Biochemist: This site on a Halomonas phage tail assembly protein is mostly helical, with leucines and methionines lying among acidic and polar side chains. How does an antibody cover the greasy parts while satisfying the polar ones?

The target: MAEILNLDDLNNVLKQFKFQGSVYDICEISLGDFIALTAEQKTMEAKSKAGGITEAELVESYRRNVMRMIPTITADVLDKMTMRQVKTLLDFINAAALEEQLDEDQAKK

The starting Fv: VH: EVQLVQSGAEVKKPGASVKVSCKASGYIFTVSTMSWVRQAPGQRLEWMGYILVYNGKTKYNEKFTGRVTITRDTSASTAYMELSSLRSEDTAVYYCARQSTDTSPLGYLGFGYWGQGTLVTVSS VL: DIQMTQSPSSLSASVGDRVTITCRASQDISKALNWYQQKPGKAPKLLLYYASYLQSGVPSRFSGSGSGTDYTLTISSLQPEDFATYFCQQIFSRSRTFGGGTKVEIK

This is the structural model for those sequences.
Amino acid sequence: MAEILNLDDLNNVLKQFKFQGSVYDICEISLGDFIALTAEQKTMEAKSKAGGITEAELVESYRRNVMRMIPTITADVLDKMTMRQVKTLLDFINAAALEEQLDEDQAKK
Amino acid sequence: EVQLVQSGAEVKKPGASVKVSCKASGYIFTVSTMSWVRQAPGQRLEWMGYILVYNGKTKYNEKFTGRVTITRDTSASTAYMELSSLRSEDTAVYYCARQSTDTSPLGYLGFGYWGQGTLVTVSS
Amino acid sequence: DIQMTQSPSSLSASVGDRVTITCRASQDISKALNWYQQKPGKAPKLLLYYASYLQSGVPSRFSGSGSGTDYTLTISSLQPEDFATYFCQQIFSRSRTFGGGTKVEIK
Repeated sequence: MAEILNLDDLNNVLKQFKFQGSVYDICEISLGDFIALTAEQKTMEAKSKAGGITEAELVESYRRNVMRMIPTITADVLDKMTMRQVKTLLDFINAAALEEQLDEDQAKK
Repeated sequence: EVQLVQSGAEVKKPGASVKVSCKASGYIFTVSTMSWVRQAPGQRLEWMGYILVYNGKTKYNEKFTGRVTITRDTSASTAYMELSSLRSEDTAVYYCARQSTDTSPLGYLGFGYWGQGTLVTVSS
Repeated sequence: DIQMTQSPSSLSASVGDRVTITCRASQDISKALNWYQQKPGKAPKLLLYYASYLQSGVPSRFSGSGSGTDYTLTISSLQPEDFATYFCQQIFSRSRTFGGGTKVEIK
């Protein structure tokens, strides 16, 4: 009888935050989202090298990247945040990603 | 405006310890990561470690062999770096640096904000 | 640890010259590389992040490129205020390794 691995046992929620009374999950990025992120970074790099990235393009890239890590948020909810709130959230997301890497290193001991 | 203000210069003897402070303002201190970096005269920058401010977890550069301790006081919005068993080769300028790219929506980790530096001189 | 090797260690150039500085990593760092400018007695200033993106307020004469192990910083037309030491930094690993620096001097 073949052995069955249940991948659903793995928890992918890193942290949570509250906005306008609702709680949102910050999650590990999926393989599909990682592939999309990598392709967009390559495109943005090409535009930057050509001197052609607009502020609007930077903000839109930002918005997409935030939504990939927060699967339960919608664009219309995210668009209600102030820029200070969004920048603060990104700092928290980056710190959560570093903590996950640190915890993985500790688990290998 | 984001500011990182460090404590003043120190003169120490070999074998002593030094604790450098870095007071942060202009952002929410607890949501970010703080690094410490040093630079001996004429030498490259050397990363010492970081602290996750919200919970105090740290990662250290193994080169310091348990001599470095990074802490924070969230009520004072202040990070600390303590280096023990000082040697003459520890003479350097010590910087705190915030890991943030809040001037860019791409979210990549750069050291966009630095303290002014603290000269620590170790001499007999 | 990921070793970062910069070349040249120093160079002399005239105002208006095109300057190229290279940084080589001991392994593939997937463009996880920053560039800093440092003037004497001052903290480093972030110029470029993720190999090629300009930090806010950095003049467009600065550009970066590269992938894998090999990265370059280019100053298209050197200005008097560009005399400084330039450092690369890898952020691929948690150890945040810096290059040895390139001192740019006016001749």

Structural biologist: All structures here are predicted, and every verdict on binding is computed from them rather than measured. H: and L: mark the antibody's heavy and light chains, each numbered sequentially; unprefixed residues are the target's. Each design modifies the parent, the best so far.

Biochemist: Take H:Thr33Arg, in CDR-H1. The threonine rests against Leu98.

Structural biologist: That design is expected to be a much weaker binder. It has no reliable pose, so I can only infer that a long, charged side chain fits poorly beside this leucine.

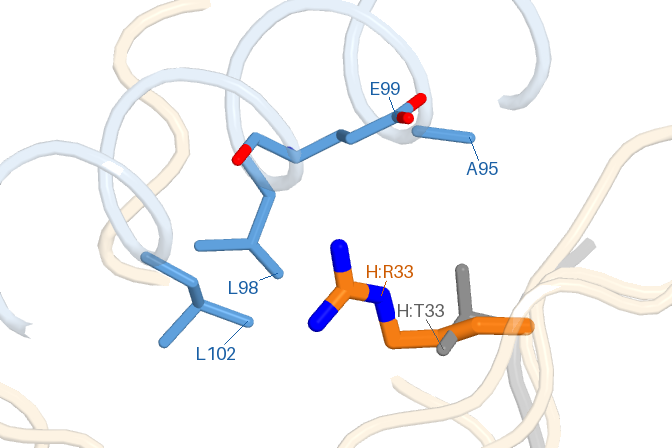
H:Thr33Arg near Ala95, Leu98 and Glu99, with the old side chain gray, the new orange and target residues blue. These views use one predicted model apiece and draw its polar contacts as dashes; only those that persist from model to model count as bonds in the text.

Biochemist: And H:Val31Leu? The valine contacts Thr88 and Phe92, with a backbone hydrogen bond to the latter.

Structural biologist: Again we expect a far weaker binder, with an uncertain placement. Leucine is longer and branches differently, so it may push that backbone pairing apart.

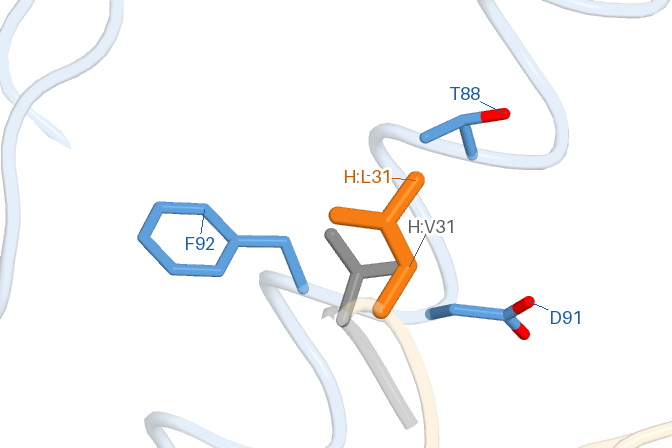
H:Val31Leu overlaid on the parent's pose, with Thr88, Asp91 and Phe92.

Biochemist: What about H:Ile28Val, where isoleucine only grazes Thr88?

Structural biologist: This is expected to be a stronger binder and becomes the parent. Valine settles against Thr88, perhaps because the shorter side chain lets the loop approach more closely.

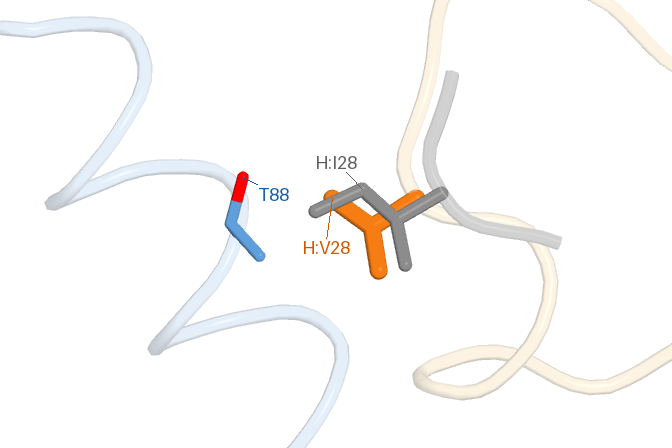
H:Ile28Val beside Thr88.

Biochemist: In CDR-L3, L:Arg94Thr replaces an arginine that lies against Gln101 and forms a salt bridge with Asp105.

Structural biologist: The prediction is a stronger binder, so threonine stays. It hydrogen-bonds to Asp105 and contacts both Gln101 and Leu102, while the L:Phe92 backbone gains a hydrogen bond to Gln101. H:Thr33 slips from Leu98, but a compact polar fit apparently outweighs that and the lost salt bridge.

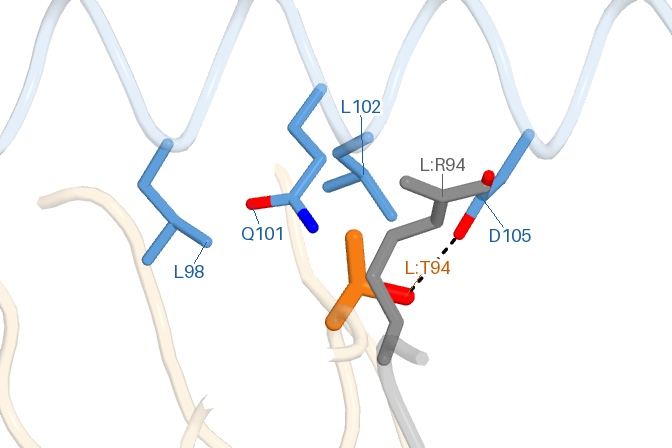
L:Arg94Thr with Gln101, Leu102 and Asp105.

Biochemist: H:Ser104Arg is in CDR-H3, where serine brushes Tyr62 and Leu90.

Structural biologist: Expected binding is about unchanged, and the parent stands. Arginine merely skims Asn65, with no acidic partner, and H:Ser100 loses its hydrogen bond to Asp91.

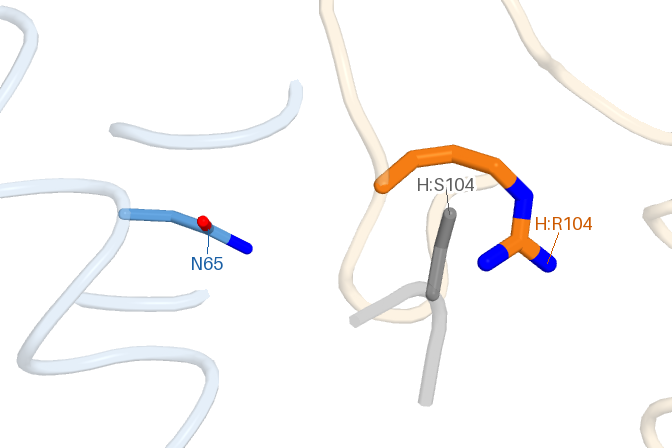
H:Ser104Arg near Asn65, with the parent overlaid on the new pose.

Biochemist: L:Lys31Glu reverses a charge that pairs with Glu45. What happens?

Structural biologist: We expect a comparable binder and keep lysine. Glutamate sits near the like-charged Glu45, but H:Tyr108 gains contact with Gln41, and L:Tyr53 with Glu45. Those may compensate, or the salt bridge may be worth little.

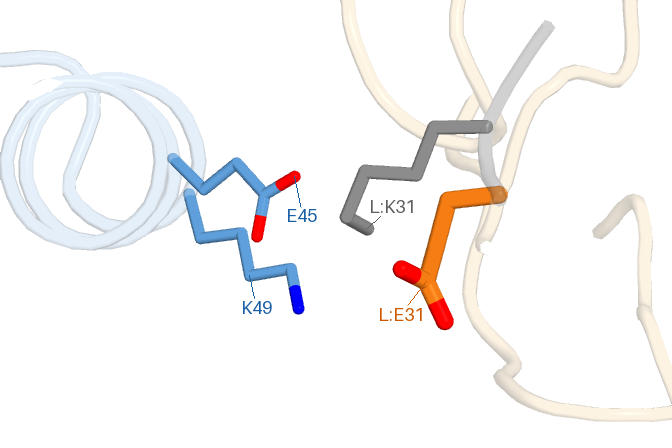
L:Lys31Glu with Glu45 and Lys49.

Biochemist: Consider H:Lys57His + L:Ser93Thr. The lysine bridges to Glu99 and Asp103 and touches Leu102; the serine grazes Gln101.

Structural biologist: A much weaker binder is expected. Histidine scarcely reaches Glu99, and threonine makes no lasting contact. I suspect the lost salt bridges, since histidine is shorter and mostly neutral, but neither replacement is isolated.

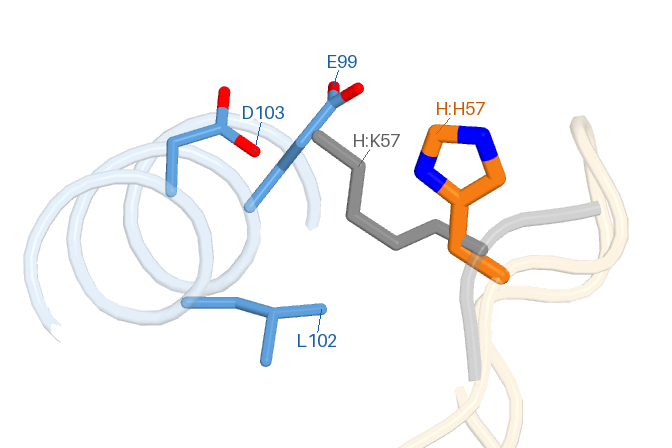
H:Lys57His with Glu99, Leu102 and Asp103.

Biochemist: Next is H:Tyr54Gly + H:Arg98Gly + H:Leu106Pro. Tyrosine contacts Lys15, Phe92, Ala95 and Glu99, hydrogen-bonding to the last two. Arginine pairs with Asp91, and leucine brushes Asn65.

Structural biologist: The design is expected to bind about as well, so nothing carries forward. Neither glycine holds the target, while proline nestles against Asn65 and Met69. That gain might offset the losses, though the contacts don't really explain such tolerance.

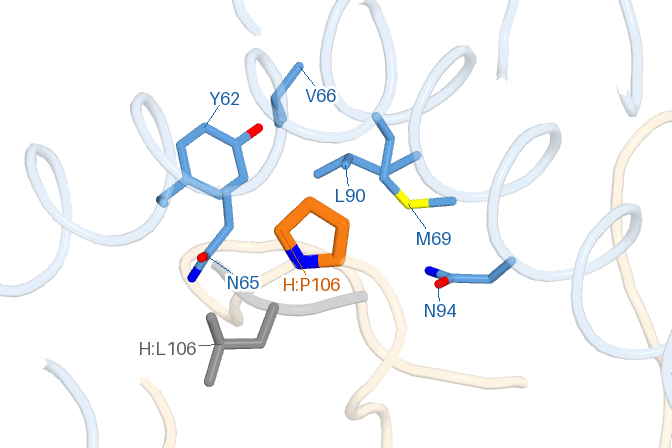
H:Leu106Pro near Asn65 and Met69, with the parent overlaid on the new pose.

Biochemist: And H:Gly107Phe + L:Tyr53Phe? Glycine just meets Asn94, and tyrosine leans on Ile53.

Structural biologist: Together they give what is expected to be a stronger binder, our new parent. H:Phe107 covers Leu37, Met69 and Ala97, and its backbone hydrogen-bonds to Asn94. L:Phe53 contacts Met44 and Glu45 as well as Ile53. Burying more nonpolar surface probably helps, though I can't divide the credit.

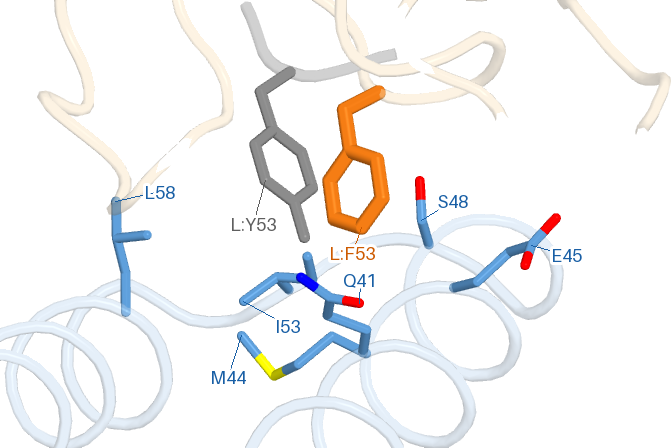
L:Tyr53Phe with Met44, Glu45 and Ile53.

Biochemist: Now H:Lys59Arg + L:Tyr50Trp + L:Ser93Thr. Lysine lies against Leu102, tyrosine contacts and hydrogen-bonds to Gln41, and serine skims Gln101.

Structural biologist: Expect neither a stronger nor a weaker binder; the parent remains. Each new residue keeps the same neighbor, although tryptophan loses the hydrogen bond. These conservative replacements seem to cover much the same surface.

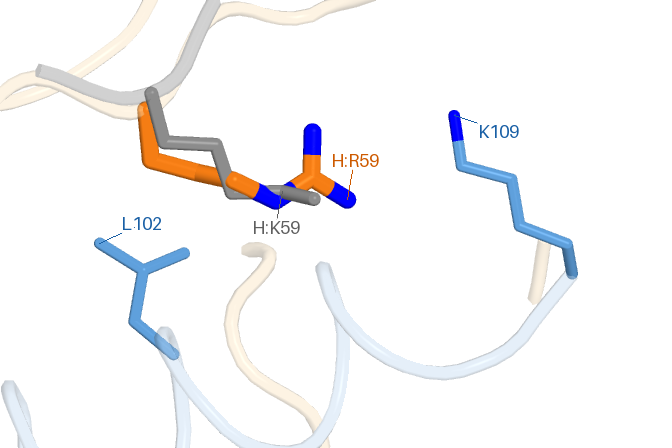
H:Lys59Arg with Leu102 and Lys109.

Biochemist: What of H:Thr101Ser? That threonine has no consistent target contact.

Structural biologist: Predicted binding stays level, so it isn't adopted here. Serine touches Leu90 and hydrogen-bonds to Asp91 through backbone and side chain. However, H:Ser100 releases Asp91 and H:Thr103 leaves Leu58, which looks like an even trade.

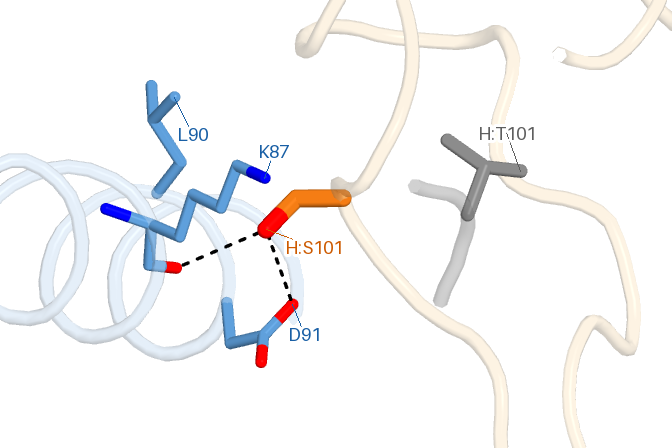
H:Thr101Ser with Lys87, Leu90 and Asp91, the parent overlaid on the new pose.

Biochemist: H:Tyr50Asp changes a CDR-H2 ring that rests on Leu98.

Structural biologist: An equivalent binder is expected, and tyrosine stays. Aspartate hardly reaches Leu98, but H:Leu52 now contacts it, possibly filling in for the ring.

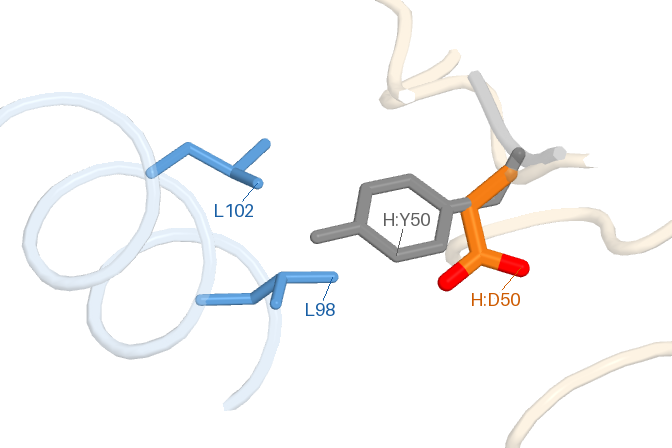
H:Tyr50Asp with Leu98 and Leu102.

Biochemist: How about H:Ser32Gly + H:Asp102Glu? Serine brushes Asp91; aspartate brushes Tyr62 and Lys87.

Structural biologist: We expect little difference and retain the parent. Glycine grazes Ala95, while glutamate lies against Lys87 and makes a backbone hydrogen bond to Tyr62. Other CDR-H3 contacts with Asp91, Leu58 and Asn94 disappear, perhaps canceling the gain.

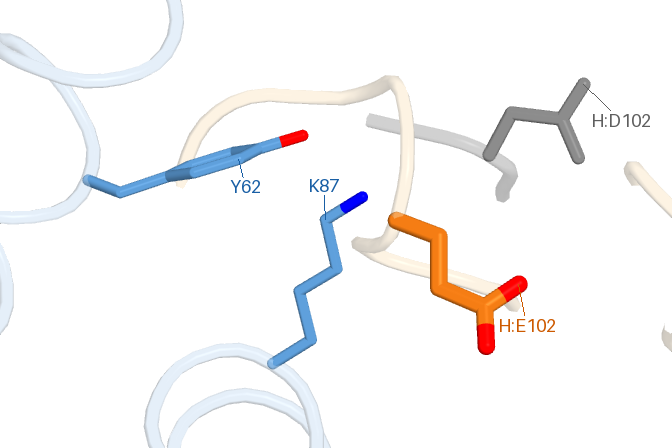
H:Asp102Glu with Tyr62 and Lys87.

Biochemist: Take H:Thr33Val + H:Thr101Ser + H:Ser104Gly. The first threonine lightly touches Ala95 and Leu98, the second holds nothing steadily, and serine skims Tyr62 and Lys87.

Structural biologist: This combination is expected to be a stronger binder, and all three replacements enter the parent. Valine, threonine's nonpolar counterpart, fits against Ala95 and Leu98. H:Ser101 touches Leu90 and hydrogen-bonds to Asp91 and the Lys87 backbone. Glycine makes no stable contact but may let the loop adjust, as H:Leu106 reaches Leu37 and H:Phe107 reaches Ile29. Since H:Thr101Ser alone is neutral, the gain probably needs one or both companions.

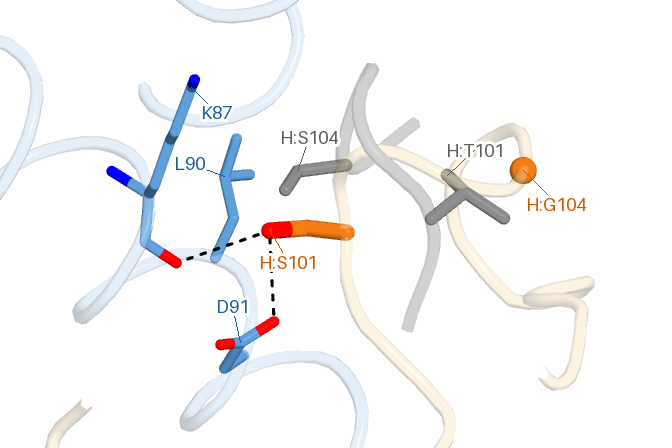
H:Thr101Ser + H:Ser104Gly near Lys87, Leu90 and Asp91, with the parent overlaid on the new pose.

Biochemist: H:Leu52Lys replaces a leucine lying against Glu99. How does that fare?

Structural biologist: It is expected to be a far weaker binder, and no trustworthy pose emerges. Despite the nearby acid, this spot may need a nonpolar shape, with charge too costly to bury.

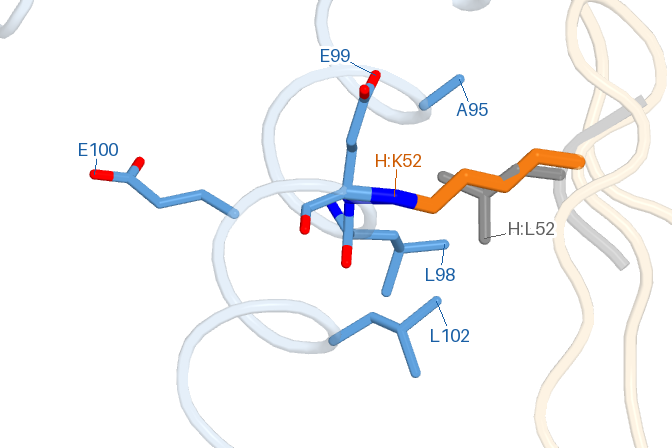
H:Leu52Lys with Ala95, Leu98 and Glu99.

Biochemist: And H:Gln99Arg + H:Ser101His? Glutamine grazes Leu98, while serine has those contacts with Lys87, Leu90 and Asp91.

Structural biologist: The expectation is a weaker binder. Arginine pairs with Asp91 and touches Asn94; histidine contacts Lys87 and still hydrogen-bonds to Asp91. But serine's bonds involving backbone atoms vanish, and H:Phe107 leaves Ile29 and Leu37. The added bulk plausibly displaces the loop.

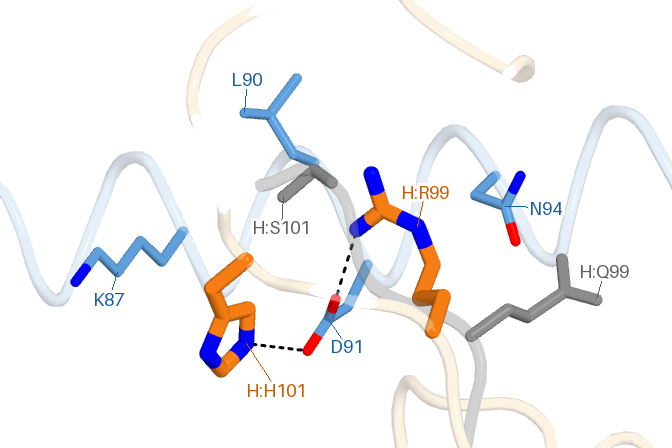
H:Gln99Arg + H:Ser101His near Lys87, Asp91 and Asn94, with the parent overlaid on the new pose.

Biochemist: What about H:Asp102Leu, where aspartate only brushes Tyr62?

Structural biologist: Here too a weaker binder is expected. Leucine finds no steady partner, H:Ser101 shifts its hydrogen bonding from Lys87 to Leu90 and Asn94, and H:Phe107 loses Ile29 and its bond to Asn94. With glutamate tolerated in an earlier pair, a polar or acidic residue may help position this loop.

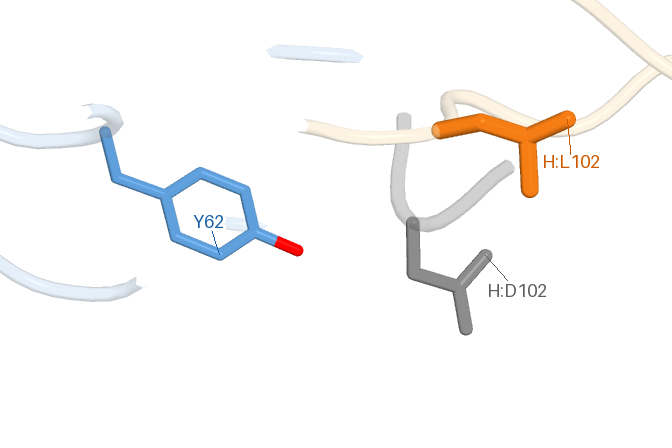
H:Asp102Leu beside Tyr62.

Biochemist: Consider H:Tyr50Lys + H:Leu106Ser + L:Ser52Phe. Tyrosine contacts Leu98, leucine covers Leu37, Asn65 and Met69, and serine hydrogen-bonds to Glu45.

Structural biologist: That is expected to be a much weaker binder. Lysine still meets Leu98, and phenylalanine contacts Glu45 and Lys49, with a backbone hydrogen bond to Ser48. H:Ser106 only skims Gln41 and Asn94, while H:Phe107 loses Ile29, Leu37 and its Asn94 bond. Uncovering that hydrophobic patch is a likely cause, though any of the three could contribute.

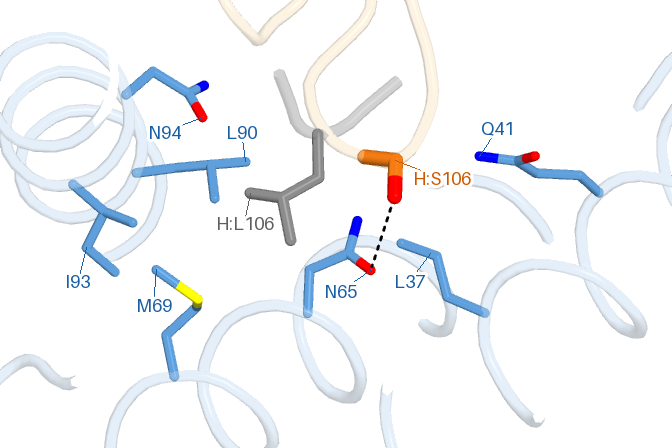
H:Leu106Ser with Leu37, Gln41, Asn65, Met69 and Asn94.

Biochemist: Which design comes out best overall?

Structural biologist: The one carrying H:Ile28Val + H:Thr33Val + H:Thr101Ser + H:Ser104Gly + H:Gly107Phe + L:Tyr53Phe + L:Arg94Thr. Its interface is confidently predicted, and it is expected to be a much stronger binder than the starting antibody.

Its sequence: VH: EVQLVQSGAEVKKPGASVKVSCKASGYVFTVSVMSWVRQAPGQRLEWMGYILVYNGKTKYNEKFTGRVTITRDTSASTAYMELSSLRSEDTAVYYCARQSSDTGPLFYLGFGYWGQGTLVTVSS VL: DIQMTQSPSSLSASVGDRVTITCRASQDISKALNWYQQKPGKAPKLLLYYASFLQSGVPSRFSGSGSGTDYTLTISSLQPEDFATYFCQQIFSTSRTFGGGTKVEIK

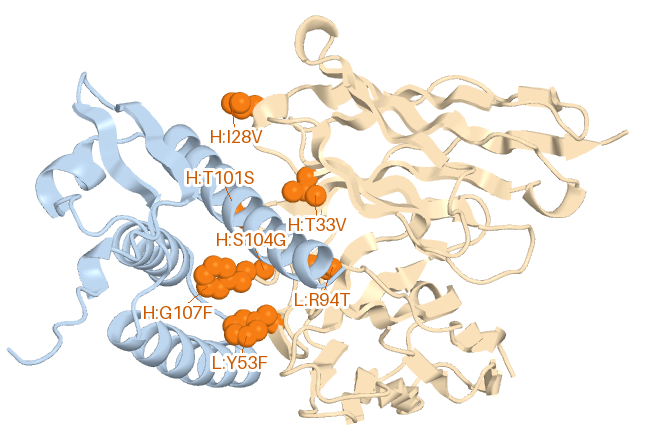
The final complex, with the target pale blue, the binder pale orange and side chains that differ from the start as orange spheres.

Biochemist: So what does this target want from a binder?

Structural biologist: The predictions favor compact nonpolar residues along the helix from Thr88 to Glu99: H:Val28, H:Val31, H:Val33 and H:Leu52. They favor larger hydrophobic ones, H:Leu106 and H:Phe107, over Leu37 and Met69, and L:Phe53 by Met44 and Ile53. The acids suit well-placed partners: H:Lys57 for Glu99 and Asp103, and small hydroxyl side chains, H:Ser101 and L:Thr94, for Asp91 and Asp105. Several of these preferences rest on combined replacements.

The predictions argue against extra bulk at H:31, long positive side chains at H:33 or H:52, and leucine at H:102. They also caution against crowding H:99 and H:101 together. A salt bridge is no guarantee, and fit seems to matter more, especially keeping CDR-H3 seated on its hydrophobic patch.